# Side-chain choices for a minibinder against a Stutzerimonas dioxygenase

The target is a 2OG-Fe dioxygenase family protein from Stutzerimonas. Its site consists mostly of β-strands bearing hydrophobic side chains, with a few charged residues.

Target sequence: MLHSAPATALCCASFSSLAPYYSWHIEVHQFRINASQLPASPTPEGIHRDGVNFVFMMLVNRVNIVNGETSIYDRDRRPLSSLTLAHELEAAIVNDERVLHGVTPVIQIDPELPAYRDVLVITFSKR

Starting binder, 63 residues: MKFRVIVAILPGIDEEELEDLKDAVDRIAEKYKSAKSPKVEMILSALNALKEFLDKKIEELKQ

In silico complex, binder last:
Amino acid sequence: MLHSAPATALCCASFSSLAPYYSWHIEVHQFRINASQLPASPTPEGIHRDGVNFVFMMLVNRVNIVNGETSIYDRDRRPLSSLTLAHELEAAIVNDERVLHGVTPVIQIDPELPAYRDVLVITFSKR
Amino acid sequence: MKFRVIVAILPGIDEEELEDLKDAVDRIAEKYKSAKSPKVEMILSALNALKEFLDKKIEELKQ
């Protein structure tokens, strides 16, 4: 979801933790998708996997945009669920090994005002 | 700041997998525990919200 080319990464943090039987690699990213001139695709590659075990996604800001629906599919690209994180601090967690996810383009409402979507993404990978 | 996990799409996840994930969340949240910046505080709040969600989910599986 959050590897799209028009996204601007606002922060990155990378951590490793050790569990009794695994090492965890944990990355924290906050992404901004700017829609102020043209519609912006948070996932221009379409539905995808991030290649991790779990992905946590939380809406930080929705400013002057519509759309940005999160779509979840099974591994055969059949739809399972869809949701729009509409209110700030709403979140979803997915098992990246078992589903694919994507986000529809975000579209500016008022052309005179800045338009963007900020999402906090935390990825969890076993090592 | 108040965080919540609204939607979980975790097909076939079992209790052991949830406990492993919770452990990872606990460890990284502990690293952020003494946050002094708004960005770090936001990350910690998100991690704590995720931890609370995982606790609830694990309890649901134990029923």

The binder meets this site with an N-terminal loop, a strand and two helices. Each design swaps binder residues in the parent, the best design so far. All structures and binding effects here are computed, and none is measured.

## 1. Ile6→Thr

The Ile6→Thr variant is predicted to bind about as readily as the parent, which stays. Both side chains rest against target Glu90, although a backbone hydrogen bond to target Ala91 disappears. Isoleucine's extra hydrophobic surface apparently contributes little in this loop.

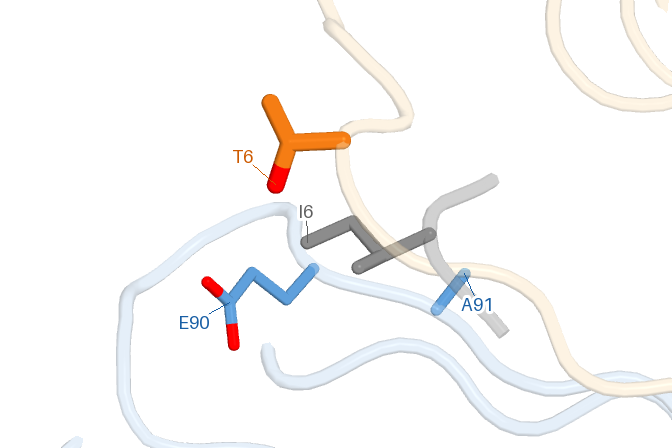
Ile6→Thr near target Glu90 and Ala91, with the old side chain gray, the new one orange and target residues blue. Here and below, any dashes link polar atoms that lie close in one sampled model; only those that persist from model to model count as bonds in the text.

## 2. Lys2→Gly + Asp23→Pro + Val25→Ile + Leu47→Glu

The predicted effect of these swaps is a large drop in target engagement, and they are discarded. No reliable complex emerges. Binder Leu47 originally lies against target Ile122, so glutamate may bury a charge, while proline may disrupt the first helix. Neither explanation is tested alone.

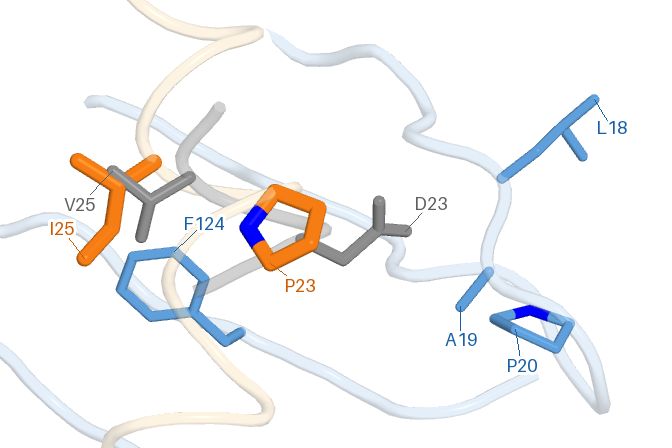
Val25→Ile and Asp23→Pro with target Leu18, Ala19, Pro20 and Phe124.

## 3. Ile9→Leu

With Ile9→Leu, predicted binding stays about level, and the parent remains. In the binder's strand, isoleucine only grazes the target, whereas leucine contacts target Ile72 and Val94 and pairs its backbone with target Ile93. A closer fit need not bring a gain.

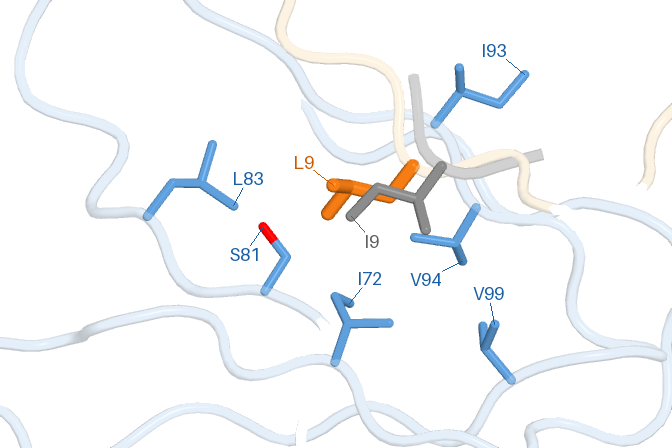
Ile9→Leu among target Ile72, Ser81, Leu83, Ile93 and Val94.

## 4. Ile6→Met + Ile9→Phe + Pro11→Tyr + Leu21→Phe

For this variant, predicted affinity is higher, and it becomes the parent. Binder Met6 leaves target Glu90 for Phe56 and Ala91. Binder Phe9 covers the target patch of Ile72, Ser81, Leu83 and Val94, while its backbone pairs with target Ile93 and Asn95.

Binder Tyr11 bonds to target Asn95 where proline bonded to Arg98. In the first helix, Phe21 keeps leucine's contacts with target Phe54 and Phe124 and adds Trp24 and Ile93. Fuller hydrophobic coverage plausibly outweighs a lost salt bridge to target Lys126, but no single swap can take the credit.

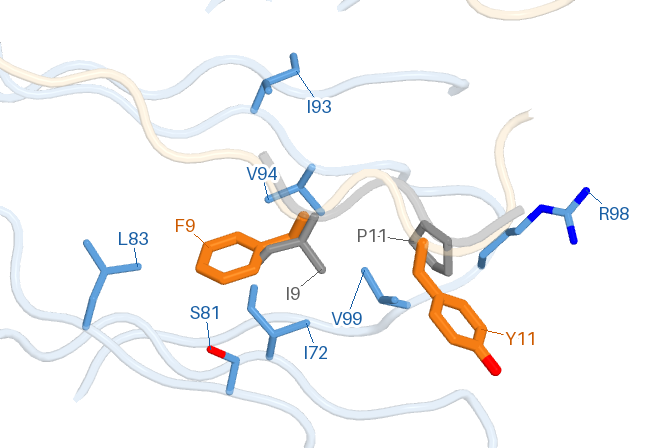
Ile9→Phe and Pro11→Tyr with target Ile72, Leu83, Val94, Arg98 and Val99.

## 5. Val7→Arg + Ala24→Gly

This variant is expected to associate more readily than the parent, and both swaps carry forward. Binder Arg7 preserves valine's contact with target Leu83 and its strand pairing. Gly24, in the first helix, largely withdraws from target Trp24, while the second helix gains contacts with target Leu120 and Phe15. The helices may settle better, though the swapped residues' own contacts do not explain the gain.

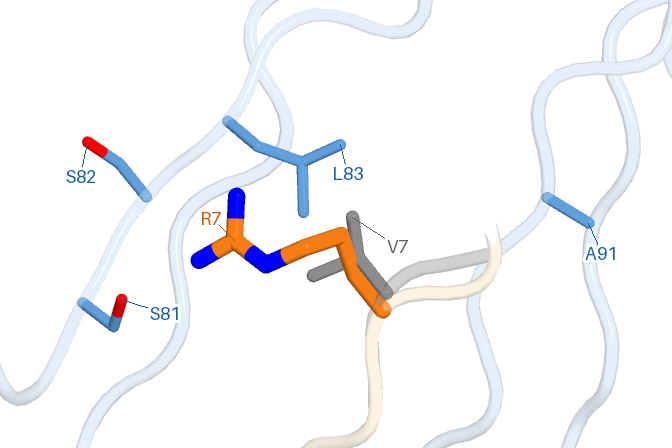
Val7→Arg beside target Ser81, Ser82, Leu83 and Ala91.

## 6. Phe9→Thr + Phe21→Val

Modelled target engagement with this pair is greatly reduced, so the parent stays. Binder Thr9 still makes backbone bonds but abandons the patch around target Ile72, and binder Val21 loses target Trp24 and Ile93. The binder also moves. These smaller side chains probably cannot cover what the rings did.

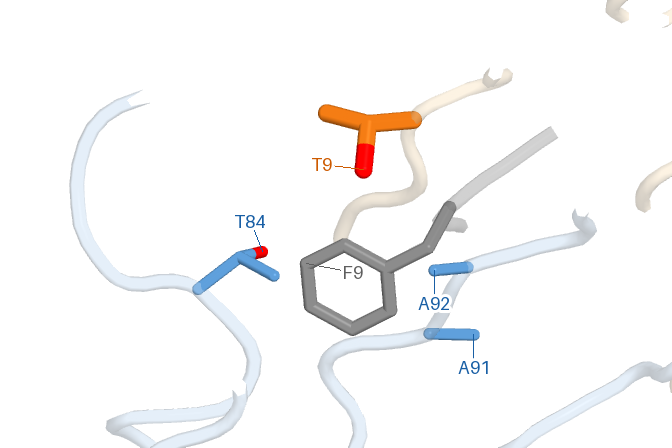
Phe9→Thr near target Thr84, Ala91 and Ala92, with the old binder overlaid on the new pose.

## 7. Met1→Gln

What happens to predicted binding with Met1→Gln is that it rises, making this the new parent. The terminal methionine rests on target Leu89, whereas glutamine has no lasting partner. The binder shifts, and its Met6 now reaches target Met58 and Leu89 as well as Phe56.

The strand pairing slides by two residues. Binder Arg7 pairs with target Leu89 and Ala91, binder Phe9 with Ala91 and Ile93, and binder Tyr11 takes over the patch around target Ile72. The gain seems indirect: freeing target Leu89 may permit a better arrangement of the whole strand.

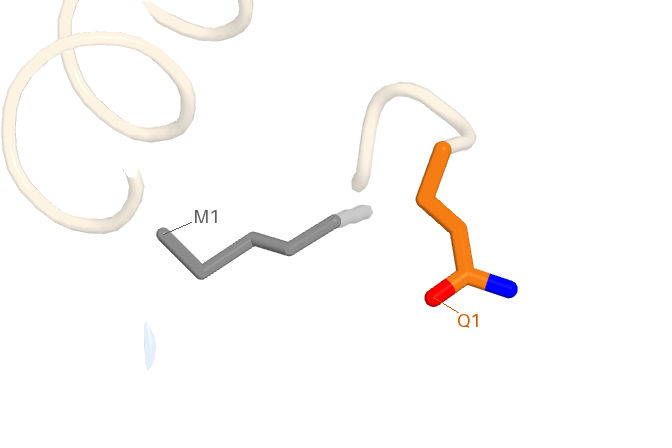
Met1→Gln, with the old binder overlaid on the new pose and no target residue close enough to draw.

## 8. Met6→Val + Arg27→Met

Computed affinity for this variant is far lower than the parent's, and it is dropped. Binder Val6 retains target Leu89 but loses Phe56 and Met58, presumably because it is too short. Position 27, in the first helix, only skims the target with either side chain. The pose changes too, so the loss cannot be assigned wholly to valine.

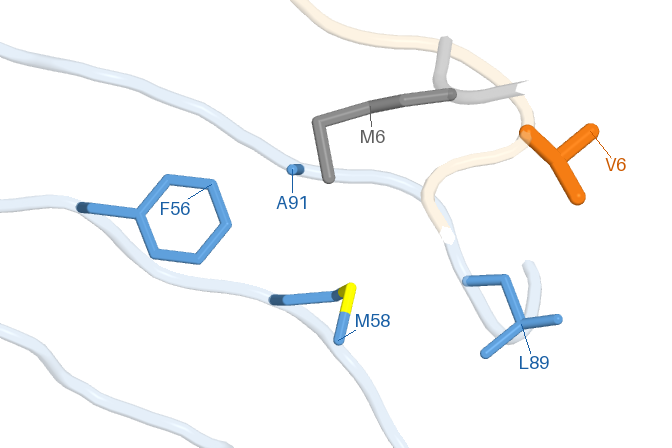
Met6→Val with target Phe56, Met58, Leu89 and Ala91.

## 9. Met6→Arg + Arg7→Met + Leu10→Lys + Asp20→Asn

This variant is predicted to associate much less readily, and the parent stays. Binder Arg6 leaves methionine's hydrophobic cluster for target Leu83 and a salt bridge with target Glu90. Binder Met7 pairs farther along the target strand, Lys10 gives up target Ile93, and Asn20 loses the salt bridge to target Lys126. The new contacts apparently cannot repay those losses.

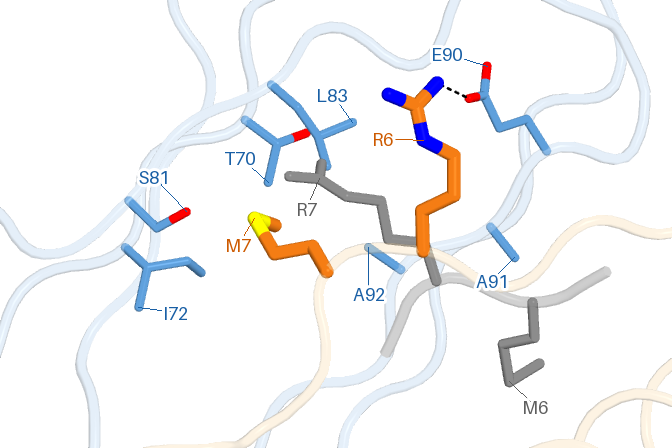
Met6→Arg and Arg7→Met near target Ile72, Leu83 and Glu90, with the old binder overlaid on the new pose.

## 10. Val5→Ile + Asp20→Glu + Lys31→Val + Leu50→Glu

The computed effect of these swaps is sharply reduced engagement, and none is kept. The binder cannot be placed with confidence. In the parent, Leu50 of the second helix touches target Phe56, probably a poor neighbor for glutamate. Contacts from binder Asp20 to target Lys126 and binder Lys31 to target Phe15 may also suffer.

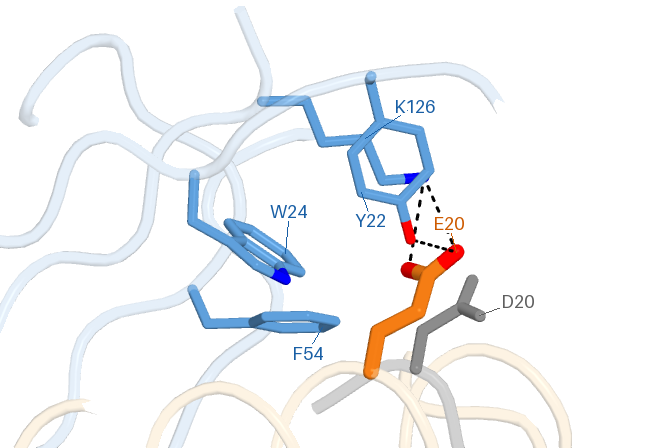
Asp20→Glu with target Tyr22, Trp24, Phe54 and Lys126.

## 11. Met6→Ala + Tyr11→Leu + Phe21→Asp + Arg27→Tyr

With these swaps, predicted binding falls steeply, leaving the parent in place. The new contacts are too uncertain to read. Binder Met6, Tyr11 and Phe21 each cover a hydrophobic patch, and all shrink here. Aspartate seems especially ill suited to facing target Phe54, Ile93 and Phe124, which cannot offset its charge.

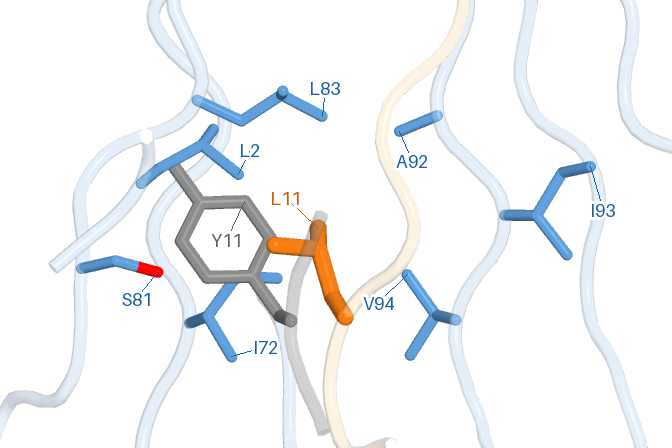
Tyr11→Leu with target Ile72, Ser81, Leu83 and Val94.

## 12. Asp14→Asn + Phe21→Tyr + Val25→Thr + Arg27→Glu

Expected affinity for this variant is far below the parent's, and it is set aside. In the binder, loop residue Asn14 loses the salt bridge to target Arg98, Tyr21 keeps only target Phe54, and Thr25 scarcely reaches target Phe124. Binder Glu27 gains hydrogen bonds to target Ser17 and Leu18, but these may not offset the lost ion pair and the hydroxyls added to a nonpolar face.

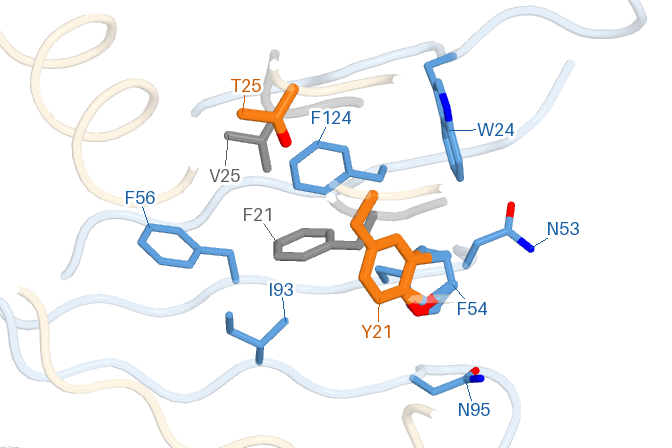
Phe21→Tyr and Val25→Thr with target Trp24, Phe54, Ile93 and Phe124.

## 13. Met6→Val

The Met6→Val variant is modelled to bind less readily than the parent and is not kept. Valine again holds target Leu89 while losing Phe56 and Met58. Binder Val5 and Phe3 pick up those two residues, apparently without making up the difference. This isolated swap supports a need for methionine's long, flexible reach.

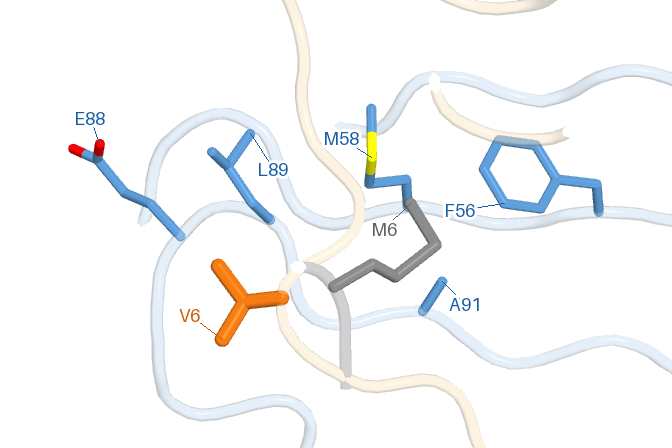
Met6→Val beside target Phe56, Met58, Glu88 and Leu89.

## 14. Leu10→Met + Phe21→Ile + Ala49→Ser + Leu50→Tyr

Predicted engagement after these swaps is greatly reduced, and the parent remains. Binder positions 10 and 49 keep similar contacts, but Ile21 loses target Ile93. Binder Tyr50 extends beyond target Phe56 to Met58, Leu89 and Ala91, while binder Met6 loses target Phe56 and Met58. Tyrosine may crowd methionine out, gaining contacts at a neighbor's expense.

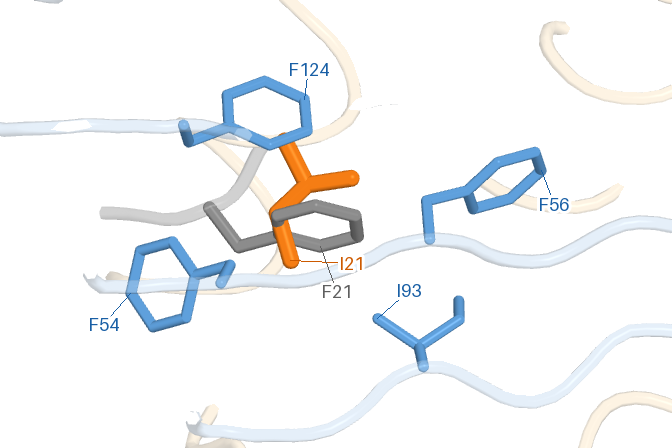
Phe21→Ile with target Phe54, Phe56, Ile93 and Phe124.

## 15. Val5→Ile + Met6→Val

With this pair, computed binding goes down, so the parent stays. Binder position 5 goes from brushing target Leu89 to resting on target Phe56, while Val6 leaves the hydrophobic cluster for target Glu90 and a backbone bond to Ala91. Enlarging the adjacent loop residue does not appear to replace methionine.

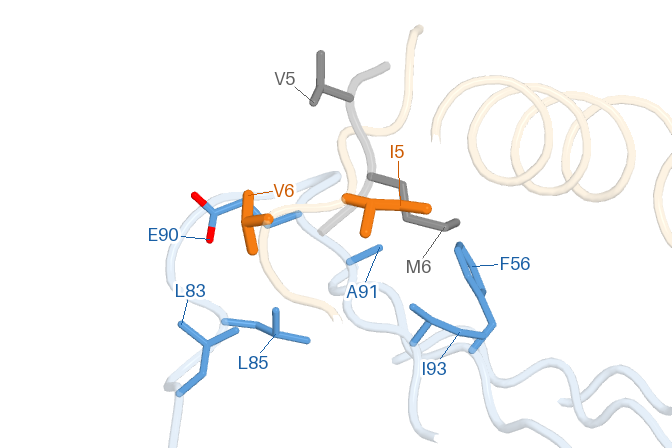
Val5→Ile and Met6→Val near target Phe56, Glu90 and Ala91, with the old binder overlaid on the new pose.

## 16. Tyr11→Phe + Val25→Arg + Arg27→Pro + Met42→Val

For this variant, predicted affinity is far lower, and the swaps are discarded. No dependable bound arrangement is found. Arginine puts a long, charged side chain where binder Val25 meets target Phe124, and proline may distort the same helix. The chemically milder swaps at positions 11 and 42 cannot be judged separately.

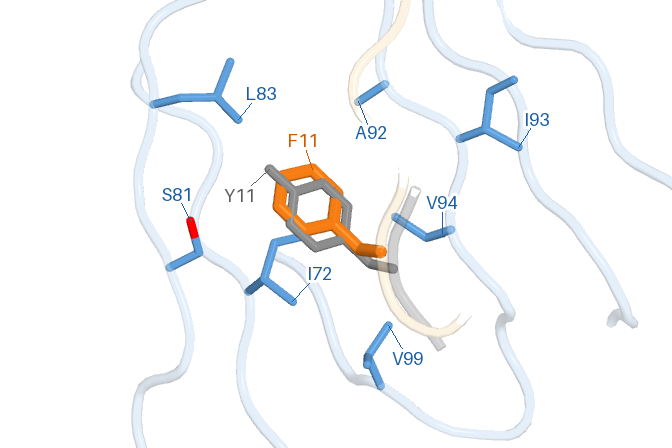
Tyr11→Phe with target Ile72, Ser81, Leu83 and Val94.

## 17. Met6→Val + Lys31→Phe

This variant is expected to associate less readily than the parent and is dropped. Binder Val6 again misses target Phe56 and Met58. In the first helix, Phe31 loses lysine's contact with target Phe15 and merely brushes Ser16. The outcome resembles that of valine alone, suggesting the added ring offers little.

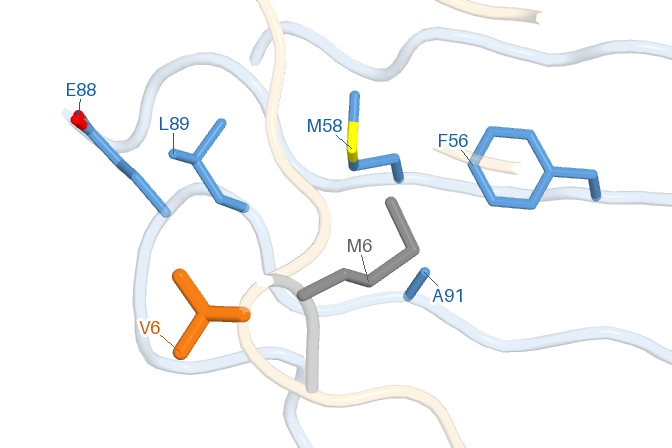
Met6→Val near target Phe56, Met58, Leu89 and Ala91.

## 18. Met42→Leu

Predicted target engagement with Met42→Leu is comparable to that of the parent, which is retained. In the second helix, leucine trades methionine's glancing contacts with target Gln30 and Leu120 for packing against Val60. This position seems to accept either hydrophobic side chain.

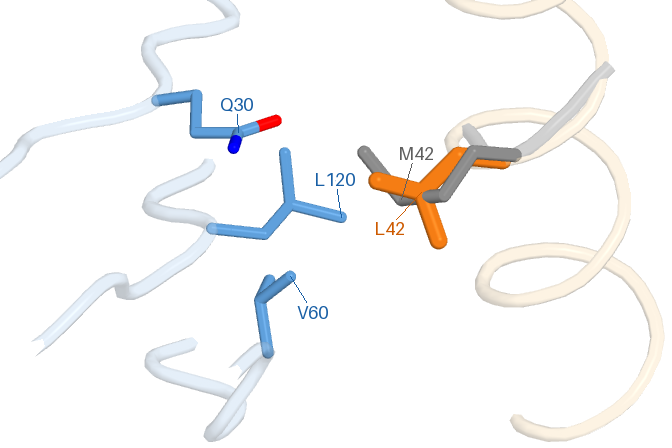
Met42→Leu with target Gln30, Val60 and Leu120.

## What the target wants from a binder

Design 7 is the best overall, with a confidently modelled interface and far better predicted binding than the start. It carries Met1→Gln + Ile6→Met + Val7→Arg + Ile9→Phe + Pro11→Tyr + Leu21→Phe + Ala24→Gly.

Final sequence: QKFRVMRAFLYGIDEEELEDFKDGVDRIAEKYKSAKSPKVEMILSALNALKEFLDKKIEELKQ

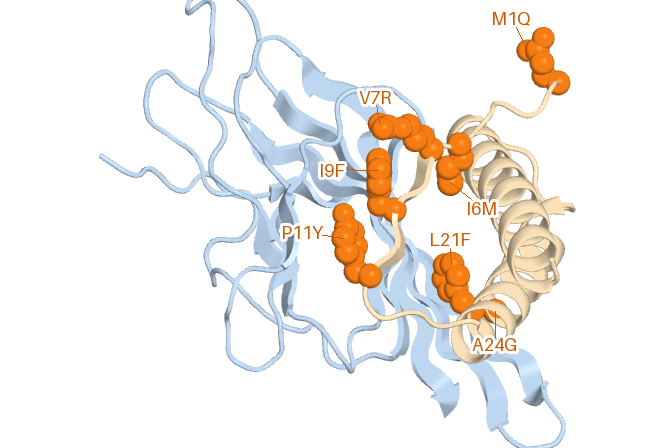
The final complex, with the target pale blue, the binder pale orange and side chains that differ from the start as orange spheres.

The predictions favor a binder strand paired along target Leu89 to Asn95, with aromatic residues at binder positions 9 and 11 covering target Leu83, Ile72 and Val94. Single swaps support glutamine over methionine at position 1, and methionine over valine at position 6, where it reaches target Phe56, Met58 and Leu89.

Combined swaps point, less directly, to phenylalanine at binder position 21 against target Phe54, Ile93 and Phe124, supported by aliphatic residues at binder positions 10, 25, 47 and 50. Binder Asp14 and Asp20 complement target Arg98 and Lys126. The predictions disfavor designs that shrink the large anchoring side chains, add charged or polar groups to the hydrophobic face, or put proline within the first helix.